User: A tryptophan sits among tyrosines and aliphatic side chains at this site on the NEAT domain of Staphylococcus aureus iron-regulated surface determinant protein C. What suits a nanobody there?

Target: ADSGTLNYEVYKYNTNDTSIANDYFNKPAKYIKKNGKLYVQITVNHSHWITGMSIEGHKENIISKNTAKDERTSEFEVSKLNGKIDGKIDVYIDEKVNGKPFKYDHHYNITYKFNGPTDVAG

Starting nanobody: ELQLVESGGGLVQAGGSLTVSCAASGRSFSIYAVGWSRQAPGKERELVAVISSLGRTRYADTVKGRFTISRDNAKNTLYLQMNSLKPEDTAMYYCAARGFMSDDPDYWGQGTQVTVSG

Predicted starting complex, target first:
């Protein structure tokens, strides 16, 4: 099949342990094969705090946003649909929390564990 | 800056129950993932439980079914309810906070001692 759903989890970088970041990634993802290349489509919640994402050095291509839910879906070229792939997430928060200014500016390494079909080749 | 102060530790008999609390001040608690770690003498500090800013919980296998982590964002307070306590649970219990998506704690409390006699 050239498209379908893709089960995945976000692990702490270079481990098999679930990351706190996993909570911000909606499940499942989708995959698509087009023009001989493999892509994953990933939806994050709390989109306004997650200011950038990359997988295997490929920056996200934002393909849709849902402002009412504070979600976005981004597409990434990937080398495989099954196994571990490293990525990066940028987080920036500059707003009042409980009436007080709060600023948070961090960049995280994470590992995606994809459990996709083995019969889709790139 | 986020400041964390634990309380509620003490001596308890095996099979008993105890709640430890962690009060946070300085910044809004609600955006942090917060949790408990413990360290027994001569052992490495180990994660006990964590609760994300979205309320999802995770537990070490050694405490599953006996311990319950919870948070009250309105009071900036984290709790650990410990039931069916064993002598092996004896340790200094530390509150820790992780930034929004961080898997490593950014802030630690000073700890509260829990001693389970048996």
């Amino acid at each position: 099949a050239d498209s379908g759903t893709l089960n995945y989890e976000v692990y702490k970088y270079n481990t098999n342990d679930t990351s706190i970041a996993n909570d911000y990634f909606n499940k499942p993802a989708k995959y698509i094969k087009k023009n001989g290349k493999l892509y994953v489509q990933i939806t994050v919640n709390h989109s306004h705090w997650i200011t950038g994402m990359s997988i295997e050095g490929h920056k996200e291509n934002i393909i849709s946003k849902n402002t009412a839910k504070d979600e976005r879906t981004s597409e990434f070229e990937v080398s495989k649909l099954n196994g571990k792939i490293d990525g990066k997430i940028d987080v920036y928060i500059d707003e009042k929390v409980n009436g007080k200014p709060f600023k948070y500016d961090h960049h995280y390494n994470i590992t995606y564990k994809f459990n996709g079909p083995t019969d889709v080749a790139g | 800056e986020l400041q964390l102060v634990e309380s509620g530790g003490g001596l308890v008999q095996a099979g008993g129950s105890l709640t430890v609390s962690c009060a946070a001040s300085g910044r809004s608690f609600s955006i942090y993932a917060v949790g408990w770690s413990r360290q027994a003498p001569g052992k490495e500090r180990e994660l006990v439980a964590v609760i994300s800013s979205l309320g999802r919980t995770r537990y070490a296998d050694t405490v599953k079914g006996r311990f319950t982590i919870s948070r009250d964002n309105a009071k900036n307070t984290l709790y650990l309810q410990m039931n069916s306590l064993k002598p092996e649970d004896t340790a200094m219990y530390y509150c820790a906070a992780r930034g929004f998506m961080s898997d490593d704690p950014d802030y630690w409390g000073q700890g509260t001692q829990v001693t389970v006699s048996g």

Model: The structures and outcomes here all come from computation, not experiment. Numbering is sequential along each chain, with no antibody scheme. The binder's CDR3 loop meets that tryptophan, target Trp49, while CDR1 lies against target Val97 and Phe102, and CDR2 faces target Asp23.

User: Binder Phe100 touches target Tyr24, Trp49, Val91, Ile93 and Tyr104, and binder Asp103 hydrogen-bonds to target Ser19 and Ile20. Is F100L+D103N harmful or helpful?

Model: Neither, apparently: predicted binding is similar, so the start remains the current lead. Leucine keeps those contacts except target Ile93, while asparagine trades both bonds for a backbone bond to target Lys12, perhaps compensating.

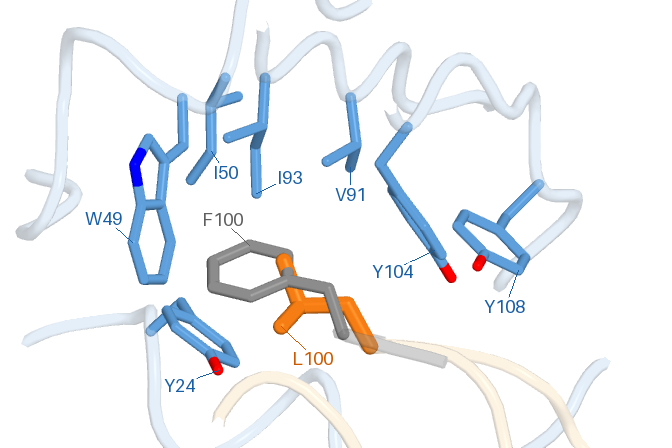
F100L near target Tyr24, Trp49 and Ile93, with the old side chain gray, the new orange and target residues blue. In every panel, a dashed line is a polar contact in that particular model; the text counts only contacts that most of the models share.

User: Binder Ser28 touches target Val97, and binder Ser52 hydrogen-bonds to target Asp23. Does S28T+S52T+F100P, which also removes that phenyl ring, cost us anything?

Model: No, it gains a great deal of predicted binding and becomes the current lead. Binder Thr28 adds target Phe102, and binder Thr52 adds target Ile20. Proline rests against target Trp49, Ile93 and Tyr104, with a backbone bond to target Tyr24. It may stiffen CDR3 usefully, but no single change can take the credit.

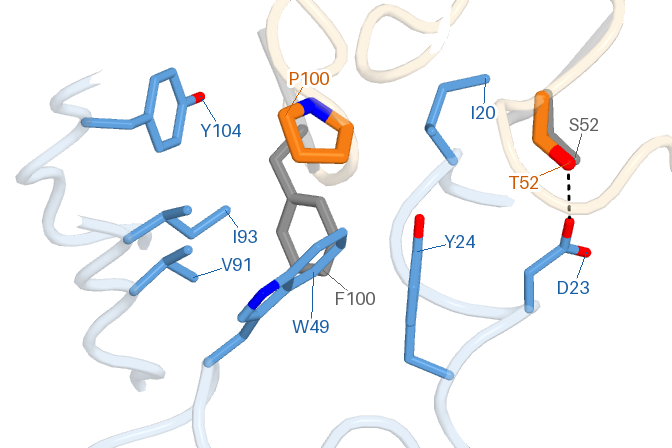
F100P+S52T near target Ile20, Asp23, Tyr24 and Trp49.

User: Binder Ser30 grazes target Val97, while binder Ile31 nestles among target Trp49, Ile93, Val97 and Phe102. I'm worried S30W+I31V might wreck binding. Should I be?

Model: Yes, binding is predicted to worsen. The new tryptophan reaches target Trp49 and Val97, but valine keeps only target Phe102. Bulk next door seems a poor substitute for isoleucine's reach.

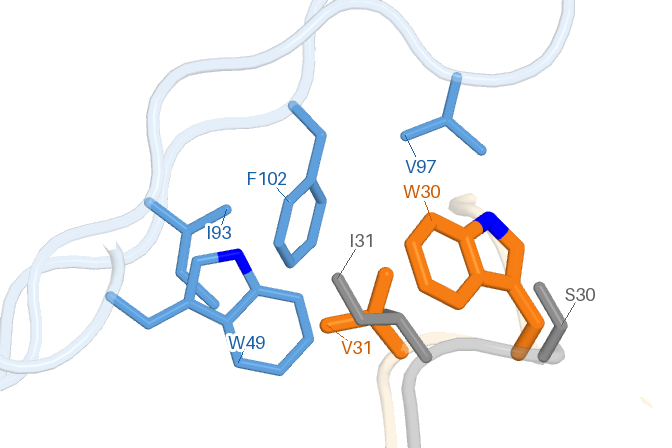
S30W+I31V near target Trp49, Ile93, Val97 and Phe102.

User: Binder Ala33 grazes target Ile20, binder Arg58 hydrogen-bonds to target Thr18, and binder Asp104 has no lasting contact. Is A33P+R58L+D104E harmful or helpful?

Model: Neither, by prediction, so it is not kept. The new proline meets target Ile20, leucine touches target Thr18 without bonding, and glutamate stays free. Binder Pro100 loses its bond to target Tyr24, so gains and losses may cancel.

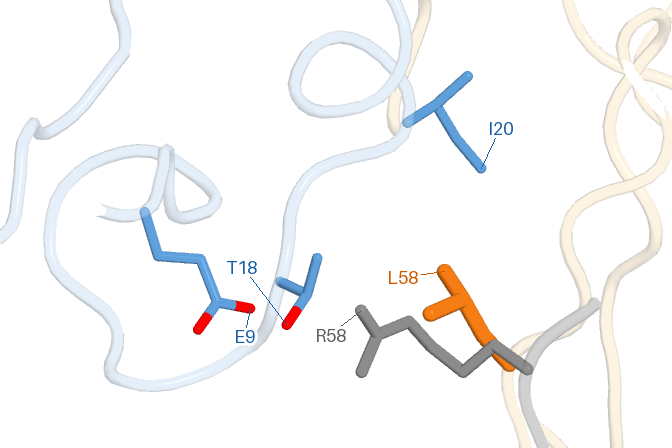
R58L near target Thr18 and Ile20.

User: Binder Thr52 sits against target Ile20 and Asp23, and binder Pro100 against target Trp49, Ile93 and Tyr104. Does T52H+P100W cost us anything?

Model: Yes, much of the predicted binding is lost. The binder cannot be placed reliably, so there are no contacts to explain it. One or both larger rings may simply not fit.

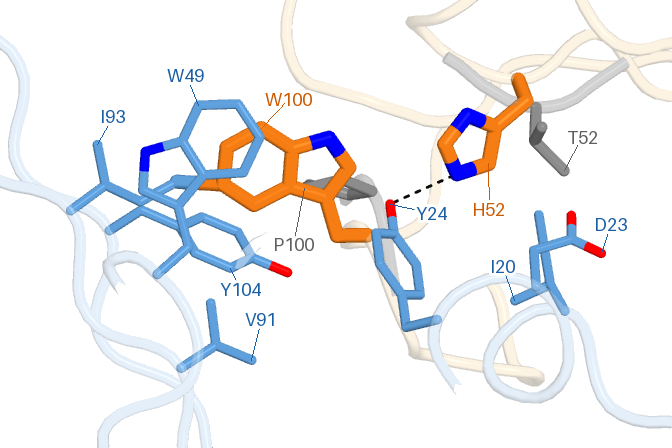
T52H+P100W near target Asp23, Tyr24 and Trp49.

User: Should I worry about T52S+R58L? The binder's threonine hydrogen-bonds to target Asp23, and its arginine to target Thr18.

Model: No, it is expected to enhance binding, and it becomes the current lead. Serine keeps the bond to target Asp23, and leucine lies against target Thr18. These contacts don't explain the gain, and R58L brings no net benefit in its earlier combination.

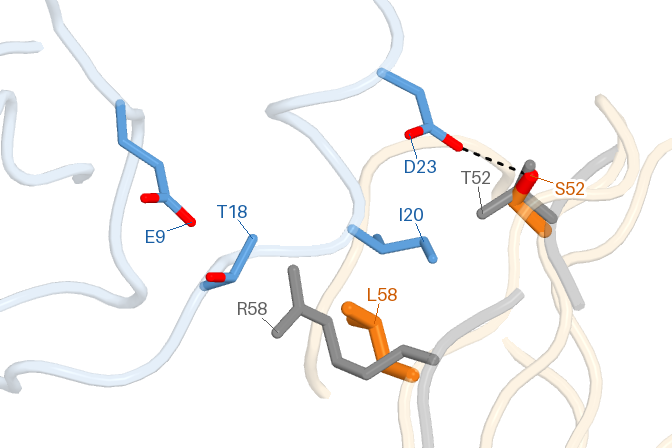
T52S+R58L near target Thr18, Ile20 and Asp23.

User: Binder Ile31 touches target Trp49, Ile93, Val97 and Phe102, the last shared with binder Tyr32. Is I31F+Y32V harmful or helpful?

Model: Very harmful, the predictions say. Phenylalanine exchanges target Ile93 for the charged Glu95, and valine hardly reaches target Phe102. Both may fit this hydrophobic patch less well.

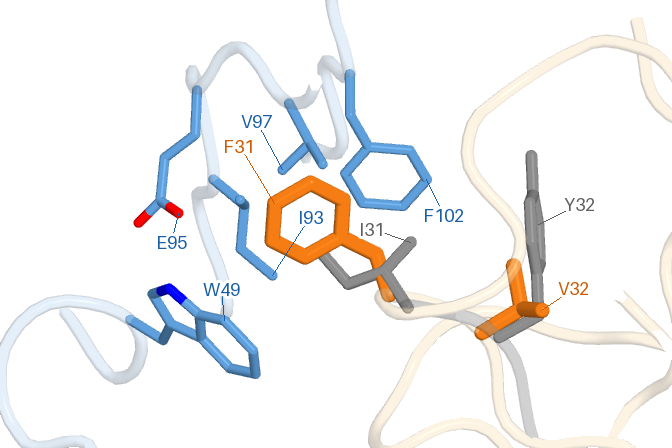
I31F+Y32V near target Ile93, Glu95 and Phe102.

User: Binder Thr28 touches target Val97, Lys100 and Phe102. Binder Met101 occupies a pocket of target Ala21, Tyr24, Trp49, Ile50, Ile89 and Val91. Does T28M+M101F cost us anything?

Model: Yes, predicted binding falls. Both replacements keep those partners, and the ring adds target Tyr104 and Tyr108. However, binder Pro100 loses target Trp49 and Ile93, suggesting that the ring displaces its neighbor.

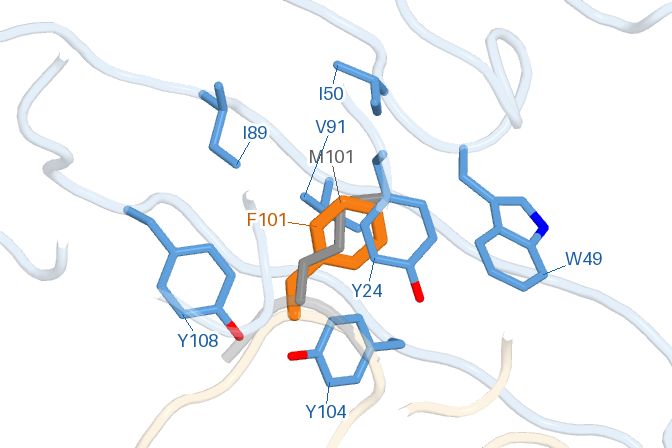
M101F near target Tyr24, Trp49, Tyr104 and Tyr108.

User: T28S+Y32R replaces that same threonine and the binder tyrosine lying on target Phe102. Should I be worried?

Model: Yes, binding is predicted to worsen. Serine gives up target Val97 and Lys100, and arginine only brushes target Phe102, so thinner CDR1 packing is a plausible cause.

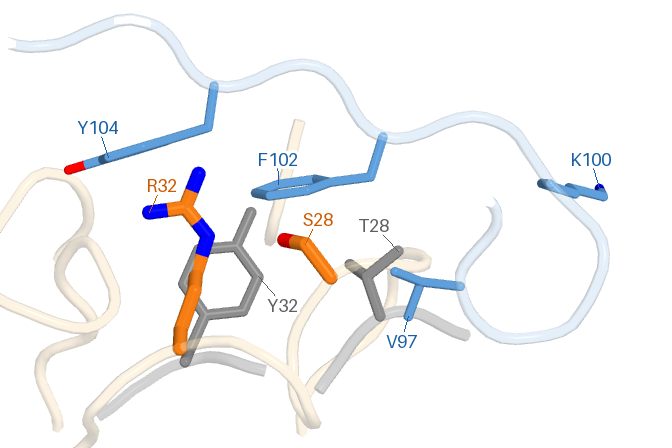
T28S+Y32R near target Val97, Lys100 and Phe102.

User: Binder Arg27 contacts target Asn98 and Lys100, binder Ile31 sits in its hydrophobic patch, and binder Arg56 forms a salt bridge with target Asp23. Is R27K+I31L+R56V harmful or helpful?

Model: Harmful, as modelled. Lysine keeps both partners, but leucine misses target Ile93. Target Asp23 loses both the salt bridge and its bond to binder Ser52, probably leaving its charge poorly satisfied beside valine.

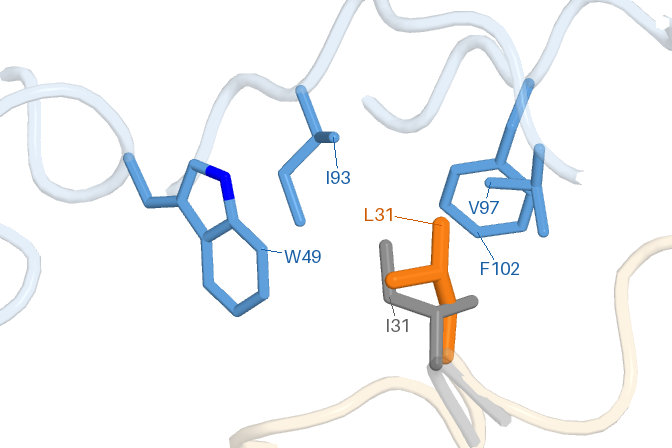
I31L near target Trp49, Ile93, Val97 and Phe102.

User: Binder Tyr32 leans on target Phe102, and binder Ser102 on target Tyr108. Does Y32L+S102G cost us anything?

Model: No cost; predicted binding holds, though the current lead stays. Leucine still covers target Phe102. Glycine makes little contact, but binder Arg98 gains hydrogen bonds to target Tyr104 and Tyr108, which may compensate.

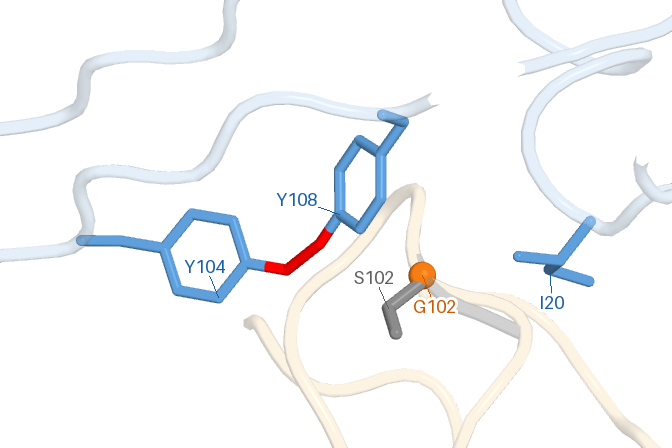
S102G near target Ile20, Tyr104 and Tyr108.

User: R56T+M101L replaces the binder's salt bridge to target Asp23 and its methionine in the pocket by target Tyr24. Might that wreck binding?

Model: No, a slight gain is predicted, making this the current lead. Threonine hydrogen-bonds to target Asp23, so a neutral polar partner seems sufficient. Leucine keeps target Ala21, Tyr24, Ile50 and Val91 but drops Trp49 and Ile89. The contacts give no clear reason for the gain.

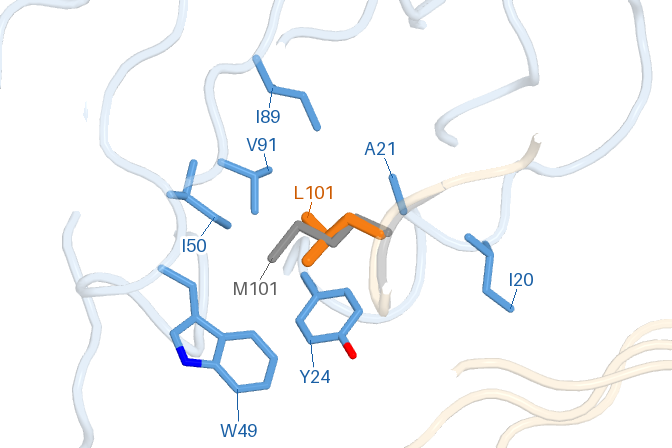
M101L near target Ala21, Tyr24, Ile50 and Val91.

User: Binder Tyr32 touches target Phe102, binder Leu58 touches target Thr18 and Ile20, and binder Arg98 has no regular partner. Is Y32Q+L58R+R98W harmful or helpful?

Model: This step is predicted to be harmful. Tryptophan reaches target Ile20, but binder positions 50, 52 and 58 all lose it, and glutamine leaves target Phe102. The lost nonpolar packing probably outweighs the addition.

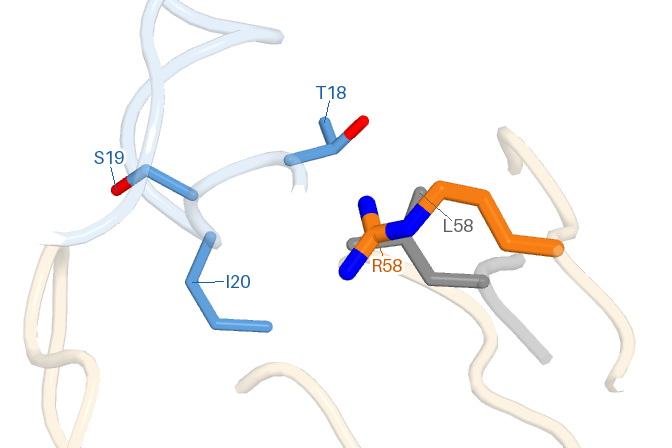
L58R near target Thr18, Ser19 and Ile20.

User: Does Y32R+S102G cost us anything, given that the old side chains rest on target Phe102 and Tyr108?

Model: Yes, computed binding drops. Both replacements only skim the target. Since S102G is tolerated alongside Y32L in an earlier lead, weaker packing against target Phe102 may be part of the cause.

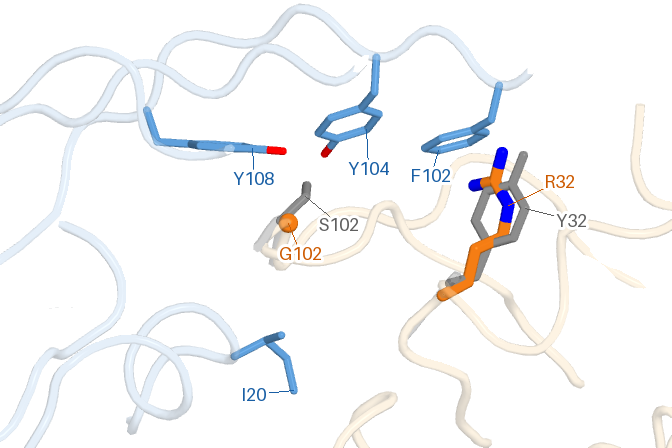
Y32R+S102G near target Phe102, Tyr104 and Tyr108.

User: Y32R+L101M changes the binder's tyrosine on target Phe102 and its leucine in the pocket by target Tyr24. Should I worry?

Model: No, it seems to leave predicted binding alone, and it is not kept. Arginine again just grazes target Phe102, while methionine adds target Trp49, possibly offsetting that.

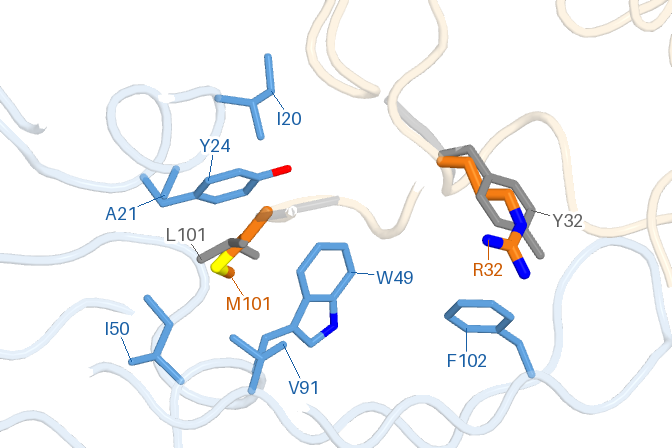
Y32R+L101M near target Tyr24, Trp49 and Phe102.

User: Binder Ser52 contacts target Ile20 and Asp23, and binder Leu101 contacts target Ala21, Tyr24, Ile50 and Val91. Is S52T+L101M harmful or helpful?

Model: Neither, going by the prediction, so the current lead stands. Threonine keeps the bond to target Asp23, and methionine adds target Trp49 and Ile89. Both positions seem to accept these close relatives.

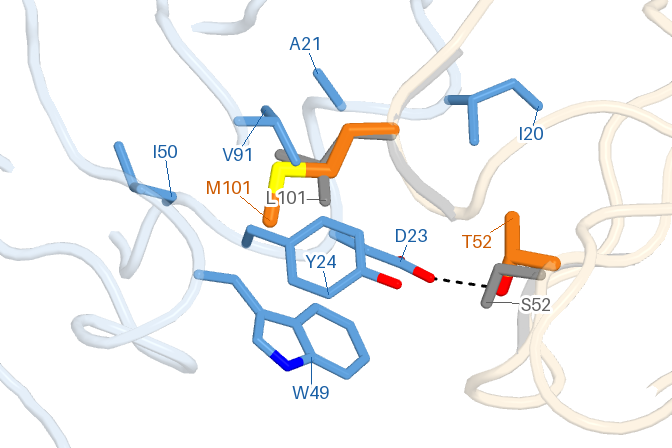
S52T+L101M near target Ile20, Asp23, Tyr24 and Trp49.

User: Which design comes out best overall?

Model: The one carrying S28T+R56T+R58L+F100P+M101L, which is predicted to bind far better than the start, with a confidently modelled interface.

Its sequence: ELQLVESGGGLVQAGGSLTVSCAASGRTFSIYAVGWSRQAPGKERELVAVISSLGTTLYADTVKGRFTISRDNAKNTLYLQMNSLKPEDTAMYYCAARGPLSDDPDYWGQGTQVTVSG

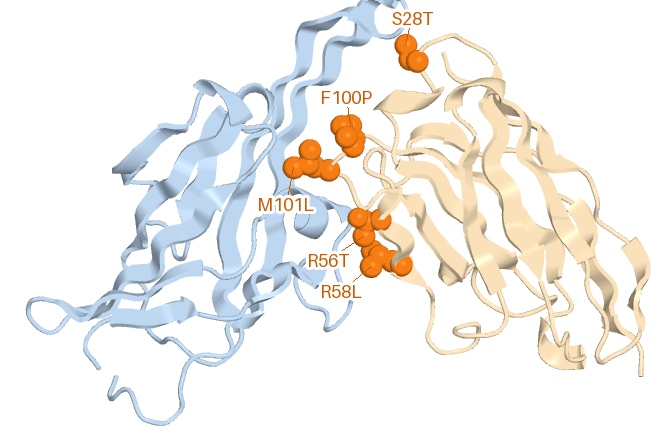
The final complex, with the target pale blue, the binder pale orange and side chains that differ from the start as orange spheres.

User: So what does this target want from a binder?

Model: The predictions favor modestly sized hydrophobic side chains in CDR3: proline at binder position 100, against target Trp49 and Ile93, and leucine or methionine at 101, in the pocket by target Tyr24. In CDR1 they favor threonine at 28, isoleucine at 31 and tyrosine or leucine at 32, together covering target Val97 and Phe102.

In CDR2 they favor polar partners for target Asp23, meaning serine or threonine at binder position 52 and threonine or arginine at 56, plus leucine at 58 beside target Thr18 and Ile20.

They disfavor the combinations that replace binder Ile31, put larger rings at binder positions 52 and 100 or at 101, or strip target Asp23 of polar partners, and most that pull binder position 32 away from target Phe102. Every step bundles changes, so these preferences for single positions remain inferences.